# A minibinder against a Franconibacter lysozyme inhibitor

The binder covers a surface of the Franconibacter lysozyme inhibitor made of tyrosine-bearing strands and neighboring loops, one of them acidic. All structures and binding effects here are model predictions, and experiments might show something different.

Target sequence: MKGYNGLIMAGLIGLSLPAYADITYFSCETGKGTVALKEANGVLHYTMTKNGKEAFSFASKGQDFAGFTYNHYARYQTDYLNVSFSNGGYRYLVFSNEEGNQERRGVTVINLKNSKDYTYECTSAAVDRLNELSEKLTCDIDSAQGCE

Starting binder, 93 residues: NEMEELRKRISKIVLEILKGIVIYLAIAKVKGEGFGEEIEELRSIKKSILDSWPKIMEAEDDEEKFEENVEMLKKLIESFKELKEKIEKKLEQ

Folding the sequences together gives this model.
């Protein structure tokens, strides 16, 4: 029966959308949990995961990773790079910064109501491929030290 | 050598001020209504700092030119501090 009707489970395989491999642009452990910035199925996702549970997430809207901006400034022994978005009265900056011999990576969260900011630095070795987003994201000159 | 150390210190200050300007631009833009003048002033100060910074870093041994550009930067920083305070007071209302 199933041999001549091999469409049942094999047909479900044929109806499956192709699964794209996730691309991890950033990931590290912080004092607040695991920060990750990943692409899946053409959507860019920021997540903060604590104790195996997703405590916060933000996904791009529509096409071209809308909602995220890329900011890069490299000059005078500095290299400042971040990917940022706004959500719920907060602005989030996933950053990779170099100043001389010092490297800092993490996420800065800015409360837009009172201008206070909180930085959660990576406590582990980071996956850091943020520079690969430069060709995919728009630079917002107001939210960047520079767009060059 | 001593000039190079000063340039490093100036660069750190510039980067901190630019971060502050970006934060207050984000705040003012979220509030929108009644902050149009402050937004334009923040953009102007940021542009002026970005234009002045290379002149400080790339000035060779021209001490007079270096000092002129540093003085201009100081005035821009003071303008930002005043504008920051103005924005903060309006947010309290």
């Amino acid at each position: 029966m199933k041999g001549y009707n091999g469409l049942i489970m094999a047909g479900l395989i044929g109806l499956s959308l192709p699964a794209y491999a996730d691309i991890t642009y950033f990931s590290c452990e912080t004092g607040k949990g695991t920060v990750a910035l990943k692409e899946a199925n053409g959507v860019l996702h920021y997540t903060m995961t604590k104790n195996g549970k997703e405590a916060f997430s933000f996904a791009s809207k529509g096409q071209d990773f809308a909602g995220f901006t890329y900011n890069h400034y490299a000059r005078y022994q500095t290299d400042y790079l971040n990917v940022s978005f706004s959500n719920g009265g907060y602005r989030y900056l996933v950053f990779s910064n170099e100043e001389g011999n010092q490297e800092r990576r993490g996420v800065t969260v800015i409360n837009l109501k009172n201008s206070k900011d909180y930085t959660y630095e990576c406590t582990s070795a980071a996956v850091d491929r943020l520079n690969e987003l430069s060709e995919k994201l728009t630079c917002d000159i107001d939210s960047a030290q520079g767009c060059e | 050598n001593e000039m190079e150390e000063l340039r490093k210190r100036i660069s750190k200050i510039v980067l901190e001020i630019l971060k502050g300007i970006v934060i207050y631009l984000a705040i003012a833009k979220v509030k929108g209504e009644g902050f149009g003048e402050e937004i334009e002033e923040l953009r102007s100060i940021k542009k002026s700092i970005l234009d002045s910074w290379p002149k400080i870093m790339e000035a060779e041994d021209d001490e007079e030119k270096f000092e002129e550009n540093v003085e201009m930067l100081k005035k821009l920083i003071e303008s930002f501090k005043e504008l920051k305070e103005k924005i903060e007071k309006k947010l309290e209302q």

On the binder's first helix, Leu15 rests against target Thr78 and Tyr80, Ile23 against Ile110, and Ile27 against Leu112 and Ser115. On its second, Trp53 meets target Tyr73 and Tyr76. Binder Lys29 and Arg43 both form salt bridges with target Asp142.

Each design is made from, and compared with, the working design: the best binder so far.

## The first helix and the target's strands

What do Leu15 to Ile, Ala26 to Phe and Trp53 to Tyr do together?

Result: Computed binding goes down sharply. Leu15 and Trp53 originally lie against target tyrosines, while Ala26 grazes target Arg91 and Leu112. The variant cannot be placed reliably, so its contacts are unknown and no single mutation takes the blame.

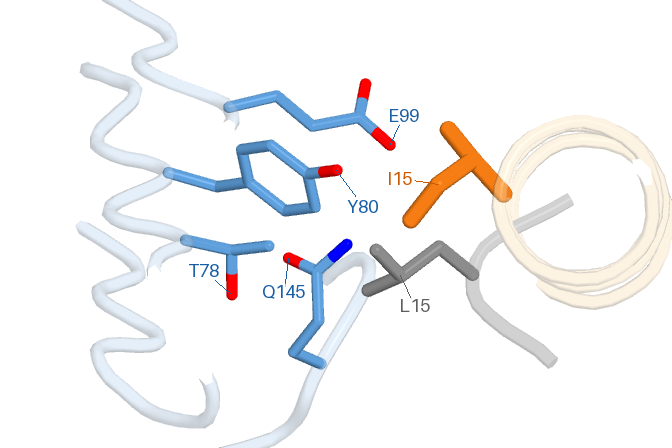
Leu15 to Ile, with the old side chain gray, the new one orange, and target residues including Thr78 and Tyr80 blue. Only one of the repeated predictions is pictured each time, with dashes for its possible hydrogen bonds; some don't hold up in repeat predictions, and the text doesn't count them.

How does Lys19 to Ser with Val22 to Leu fare?

Result: The pair is predicted to be very harmful, and the bound arrangement is uncertain. Serine cannot reproduce Lys19's salt bridge with target Asp117, and leucine may crowd target Ser143, where valine fits.

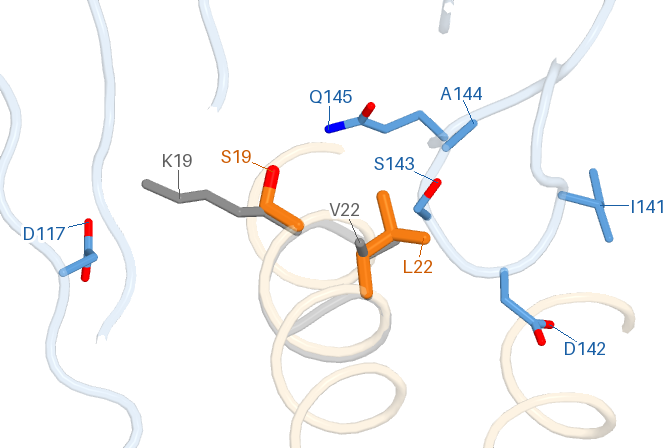
Val22 to Leu and Lys19 to Ser, laid onto the earlier pose near target Asp117 and Ser143.

What follows from Tyr24 to Leu and Leu91 to Tyr?

Result: Predicted affinity is about the same, and the working design stays. Position 24 loses its hydrogen bond and packing with target Ser115, binder Leu18 leaves target Gln145, and the new tyrosine only brushes the target. Those lost contacts appear dispensable here.

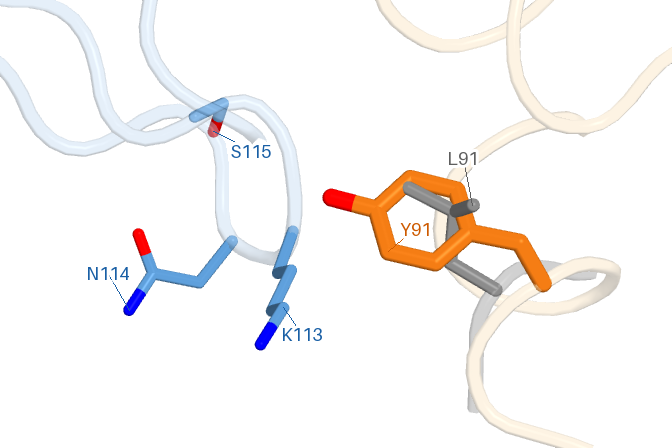
Leu91 to Tyr beside target Lys113, Asn114 and Ser115.

What about Leu15 to Ile with Pro54 to Arg?

Result: This design is expected to reduce affinity, and it has no trustworthy placement. Isoleucine branches nearer the backbone than leucine and may fit target Thr78 and Tyr80 less well, but it is never tested alone.

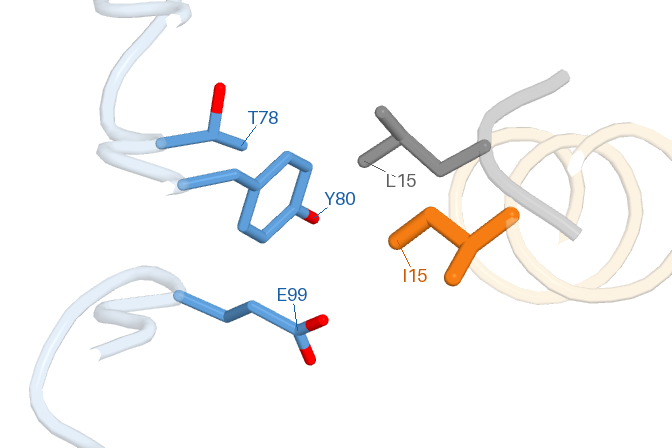
Leu15 to Ile near target Thr78, Tyr80 and Glu99.

What happens with Val22 to Gly and Ile27 to Val?

Result: Computed binding goes up, and both mutations are kept. Val27 still lies against target Leu112 and Ser115, while Gly22 gives up packing with target Ser143. Binder Leu18 and Lys46 also lose contacts, so the contacts do not explain the gain.

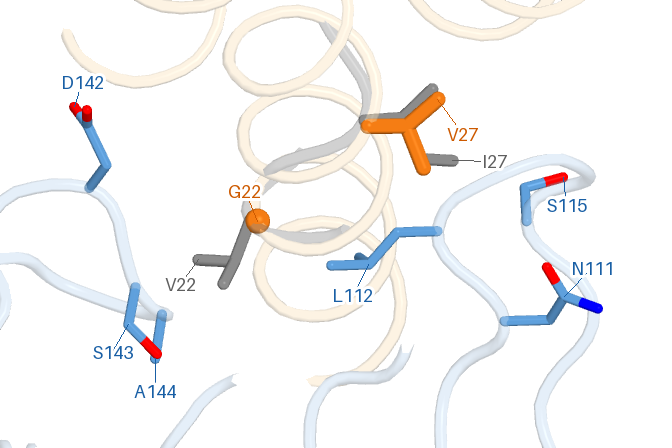
Ile27 to Val and Val22 to Gly, with target Leu112, Ser115, Asp142 and Ser143.

## Around the target's aspartates

How do Ile23 to Asn and Ala26 to Glu affect binding?

Result: Predicted affinity is lower. Asn23 keeps touching target Ile110 but trades packing against Ser115 and Asp117 for a hydrogen bond to Asp117. Glu26 pairs with target Arg91 but sits near Asp140, and binder Tyr24 loses its hydrogen bond. Repulsion and reduced packing may outweigh the new bonds.

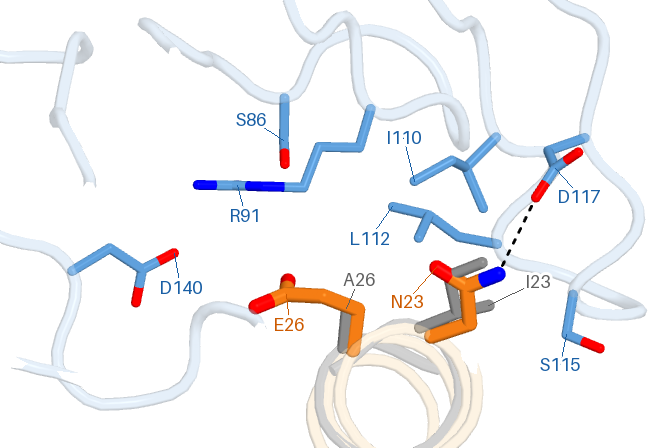
Ile23 to Asn and Ala26 to Glu among target Arg91, Ile110, Asp117 and Asp140.

What comes of Lys19 to Arg plus Lys46 to Phe?

Result: They are predicted to weaken binding greatly, leaving no dependable complex. Arginine retains the charge facing target Asp117, whereas a phenyl ring cannot replace Lys46's hydrogen bond to the backbone of target Ile141. Either mutation could be responsible.

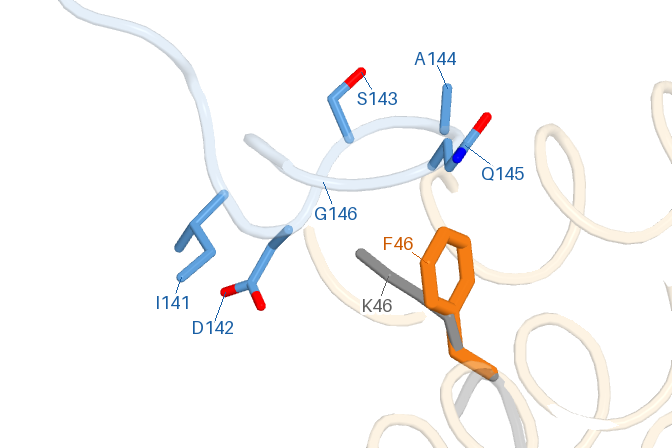
Lys46 to Phe, overlaid on the earlier pose beside target Ile141 through Gly146.

What does Lys29 to His do alone?

Result: Computed binding goes down. The salt bridge with target Asp142 becomes a hydrogen bond. Histidine is shorter and mostly neutral, which suggests that this loop prefers a full positive charge.

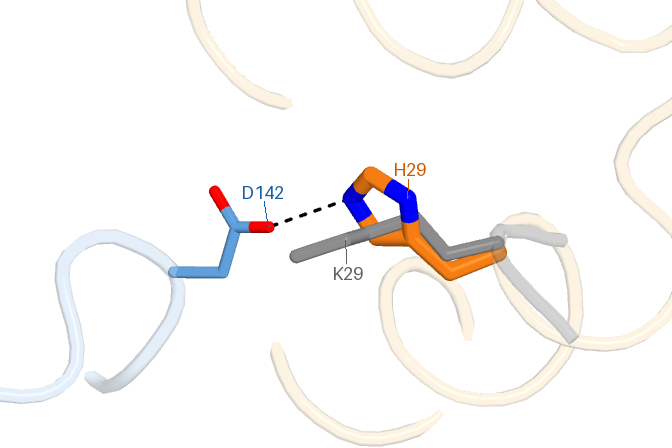
Lys29 to His facing target Asp142.

And Lys19 to Leu?

Result: Predicted affinity is much lower, and the binder's position becomes uncertain. A nonpolar side chain probably suits this spot poorly, since it replaces a lysine that pairs with target Asp117 in the working design.

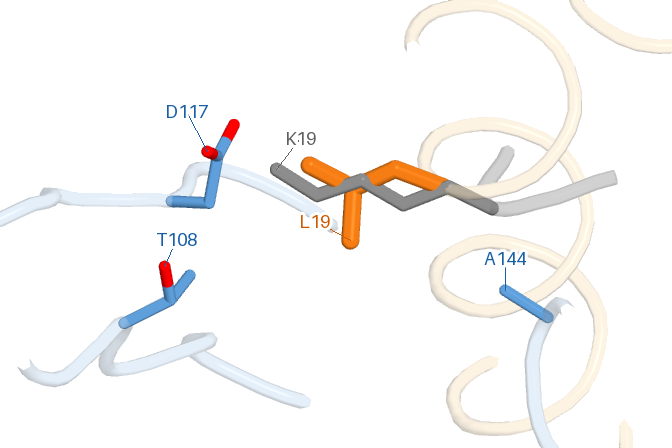
Lys19 to Leu near target Thr108, Asp117 and Ala144.

## From the strands to the target's Leu112 loop

What is the effect of Ser11 to Thr with Lys31 to Gln?

Result: The pair is predicted to be helpful and joins the working design. Gln31 hydrogen-bonds to the backbone of target Leu112, where lysine has no lasting contact. Position 11 merely shifts a glancing contact from target Tyr76 to Thr78. The new bond is a plausible cause, though not an isolated one.

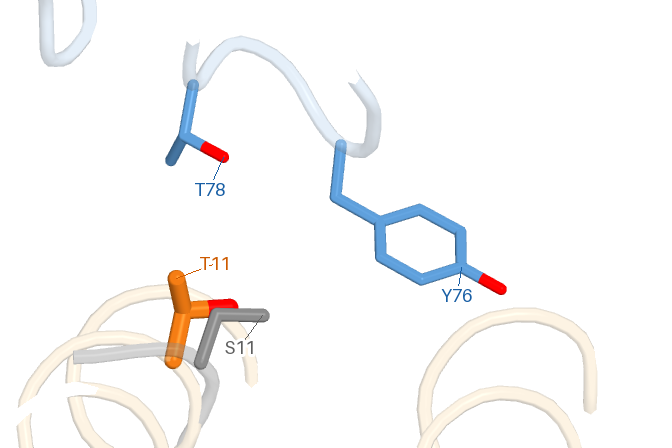
Ser11 to Thr beside target Tyr76 and Thr78.

How does Ile23 to Leu compare?

Result: It is expected to reduce affinity. Both isomers touch target Ile110, Ser115 and Asp117, but binder Lys19 loses its salt bridge. The different branching may disturb the local fit.

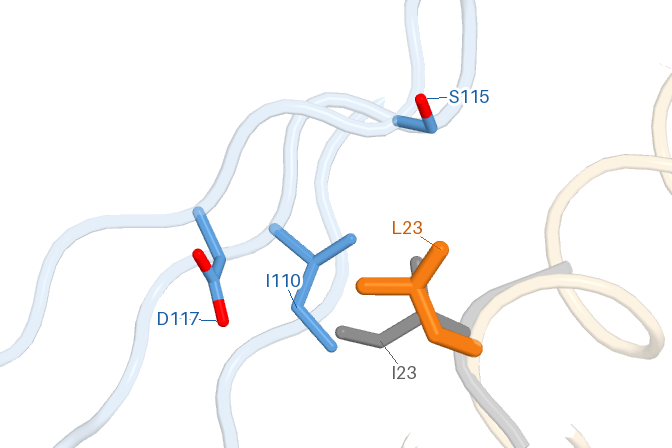
Ile23 to Leu with target Ile110, Ser115 and Asp117.

What do Lys12 to Arg, Ala26 to Phe and Lys46 to Tyr produce?

Result: Computed binding falls steeply, with no reliable structure for the complex. Lys12 and Ala26 hardly reach the target, whereas Lys46 bonds to the backbone of target Ile141, Asp142 and Ser143. Losing that amine or adding bulk could each contribute.

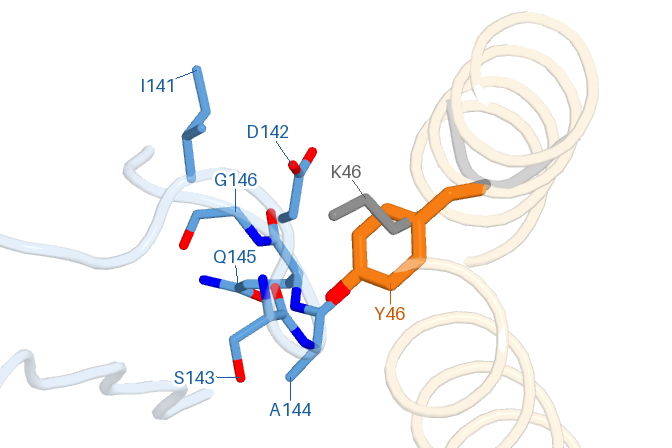
Lys46 to Tyr, superimposed on the earlier pose near target Ile141 through Gly146.

What if Ile21 to Leu, Val27 to Glu and Glu58 to Lys are combined?

Result: The combination is predicted to be very harmful, and its contacts cannot be assigned. It puts a charge where valine meets target Leu112 and reverses the charge of a residue that hydrogen-bonds to target Tyr76. Both may be costly.

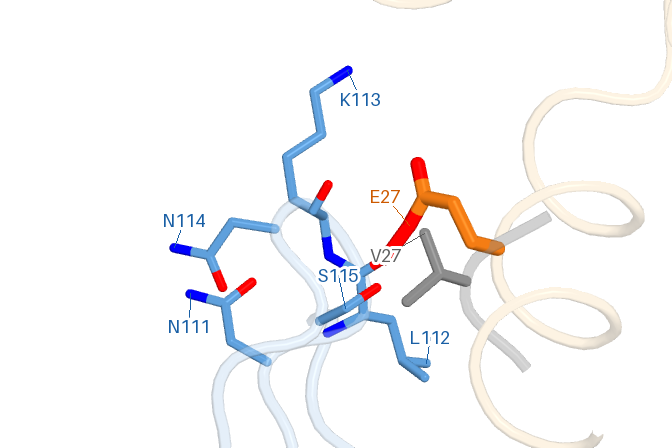
Val27 to Glu beside target Asn111 through Ser115.

How does Val27 to Trp fare?

Result: Predicted affinity is far lower. Tryptophan bonds to the backbone of target Leu112 and reaches Lys113 and Asn114, but it leaves Ser115, and binder Ile23 leaves target Asp117. Despite its new contacts, the large ring may keep the helix from seating well.

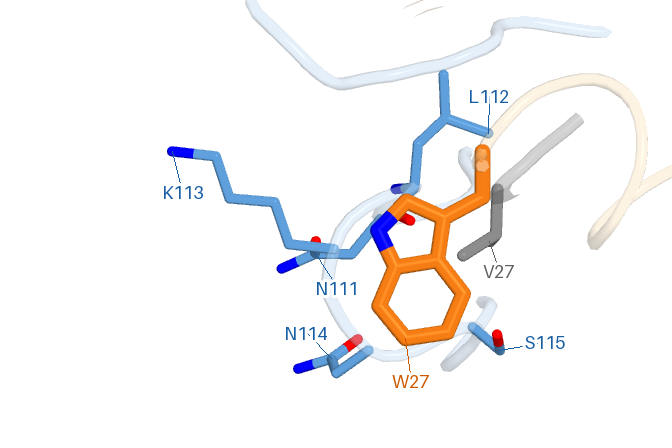
Val27 to Trp with target Leu112, Lys113, Asn114 and Ser115.

And Val30 to Phe?

Result: It is predicted to strengthen binding and is carried forward. Valine touches only target Leu112, while phenylalanine also covers Gly89 and Lys113, probably burying more surface. Binder Leu91 now meets target Asn114. The gain comes even though binder Lys19 loses its salt bridge and Ile23 parts from target Ser115.

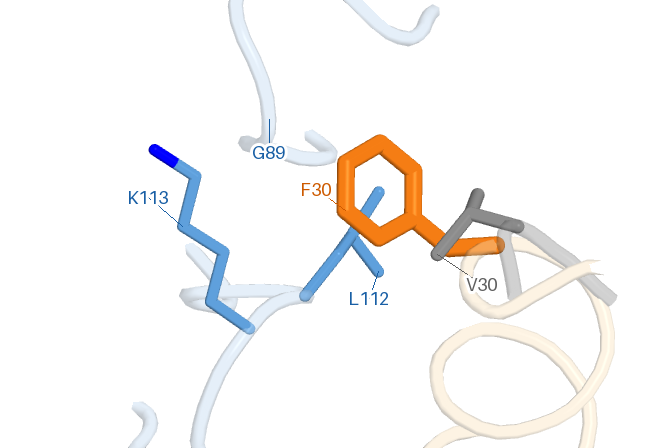
Val30 to Phe near target Gly89, Leu112 and Lys113.

## The acidic loop and its neighbors

What follows from Ala26 to Glu, Lys29 to Glu and Lys46 to Trp?

Result: Computed binding goes down sharply. Glu26 again pairs with target Arg91 close to Asp140, and Glu29 loses the bridge to target Asp142. Trp46 exchanges backbone bonds to target Ile141 and Ser143 for packing and a bond to Ala144. Binder Leu25 and Glu58 also lose packing. Added negative charge beside an acidic loop is a likely contributor.

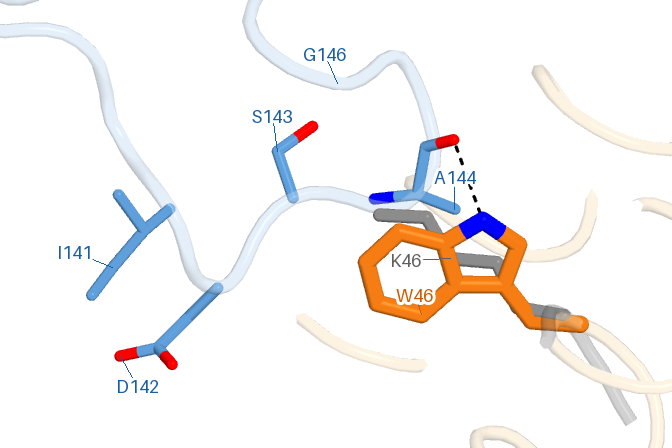
Lys46 to Trp beside target Ile141, Ser143 and Ala144.

What do Lys19 to Asn, Lys29 to Arg and Leu50 to Phe do?

Result: They are expected to enhance affinity, and all are kept. Arg29 bridges to target Asp140 as well as Asp142, despite the nearby positive charge of target Arg91. Phe50 rests against target Tyr73, where leucine has no steady contact. Lys19 has already lost its salt bridge, so polar asparagine may cost little. The individual contributions cannot be separated.

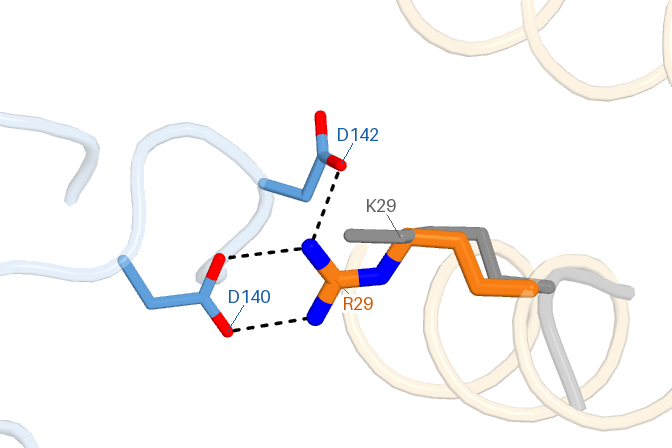
Lys29 to Arg facing target Asp140 and Asp142.

## The whole interface

This last design is the best overall, with far higher predicted affinity than the start. It carries Ser11 to Thr, Lys19 to Asn, Val22 to Gly, Ile27 to Val, Lys29 to Arg, Val30 to Phe, Lys31 to Gln and Leu50 to Phe.

Final binder: NEMEELRKRITKIVLEILNGIGIYLAVARFQGEGFGEEIEELRSIKKSIFDSWPKIMEAEDDEEKFEENVEMLKKLIESFKELKEKIEKKLEQ

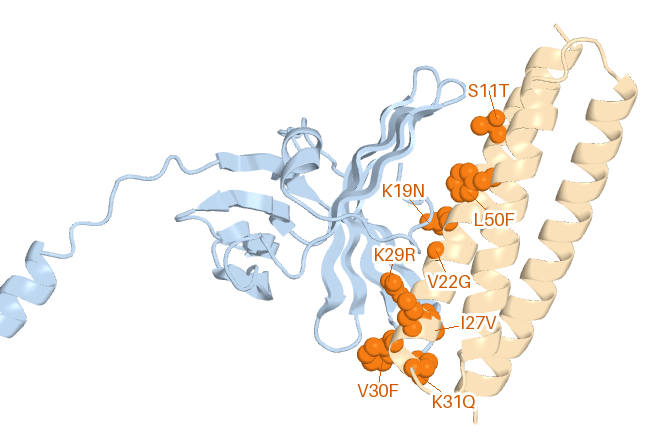
The final complex, with the target pale blue, the binder pale orange and side chains that differ from the start as orange spheres.

The predictions favor positive side chains facing the target's acidic loop: binder Arg29 and Arg43 for its aspartates, and Lys46 for its backbone. Around target Ile110 and Leu112, they favor isoleucine at binder position 23, a compact nonpolar residue at 27, an aromatic ring at 30 and possibly a hydrogen-bonding amide at 31. The target's tyrosines are covered by nonpolar binder Leu15, Phe50, Trp53 and Met57, with Glu58 bonding to target Arg75 and Tyr76.

The predictions disfavor tryptophan at binder position 27, histidine at 29, and leucine at 19 or 23. Less certainly, because these mutations come only in combinations, they also disfavor glutamate at 26, 27 or 29, aromatic rings at 26 or 46, and isoleucine at 15.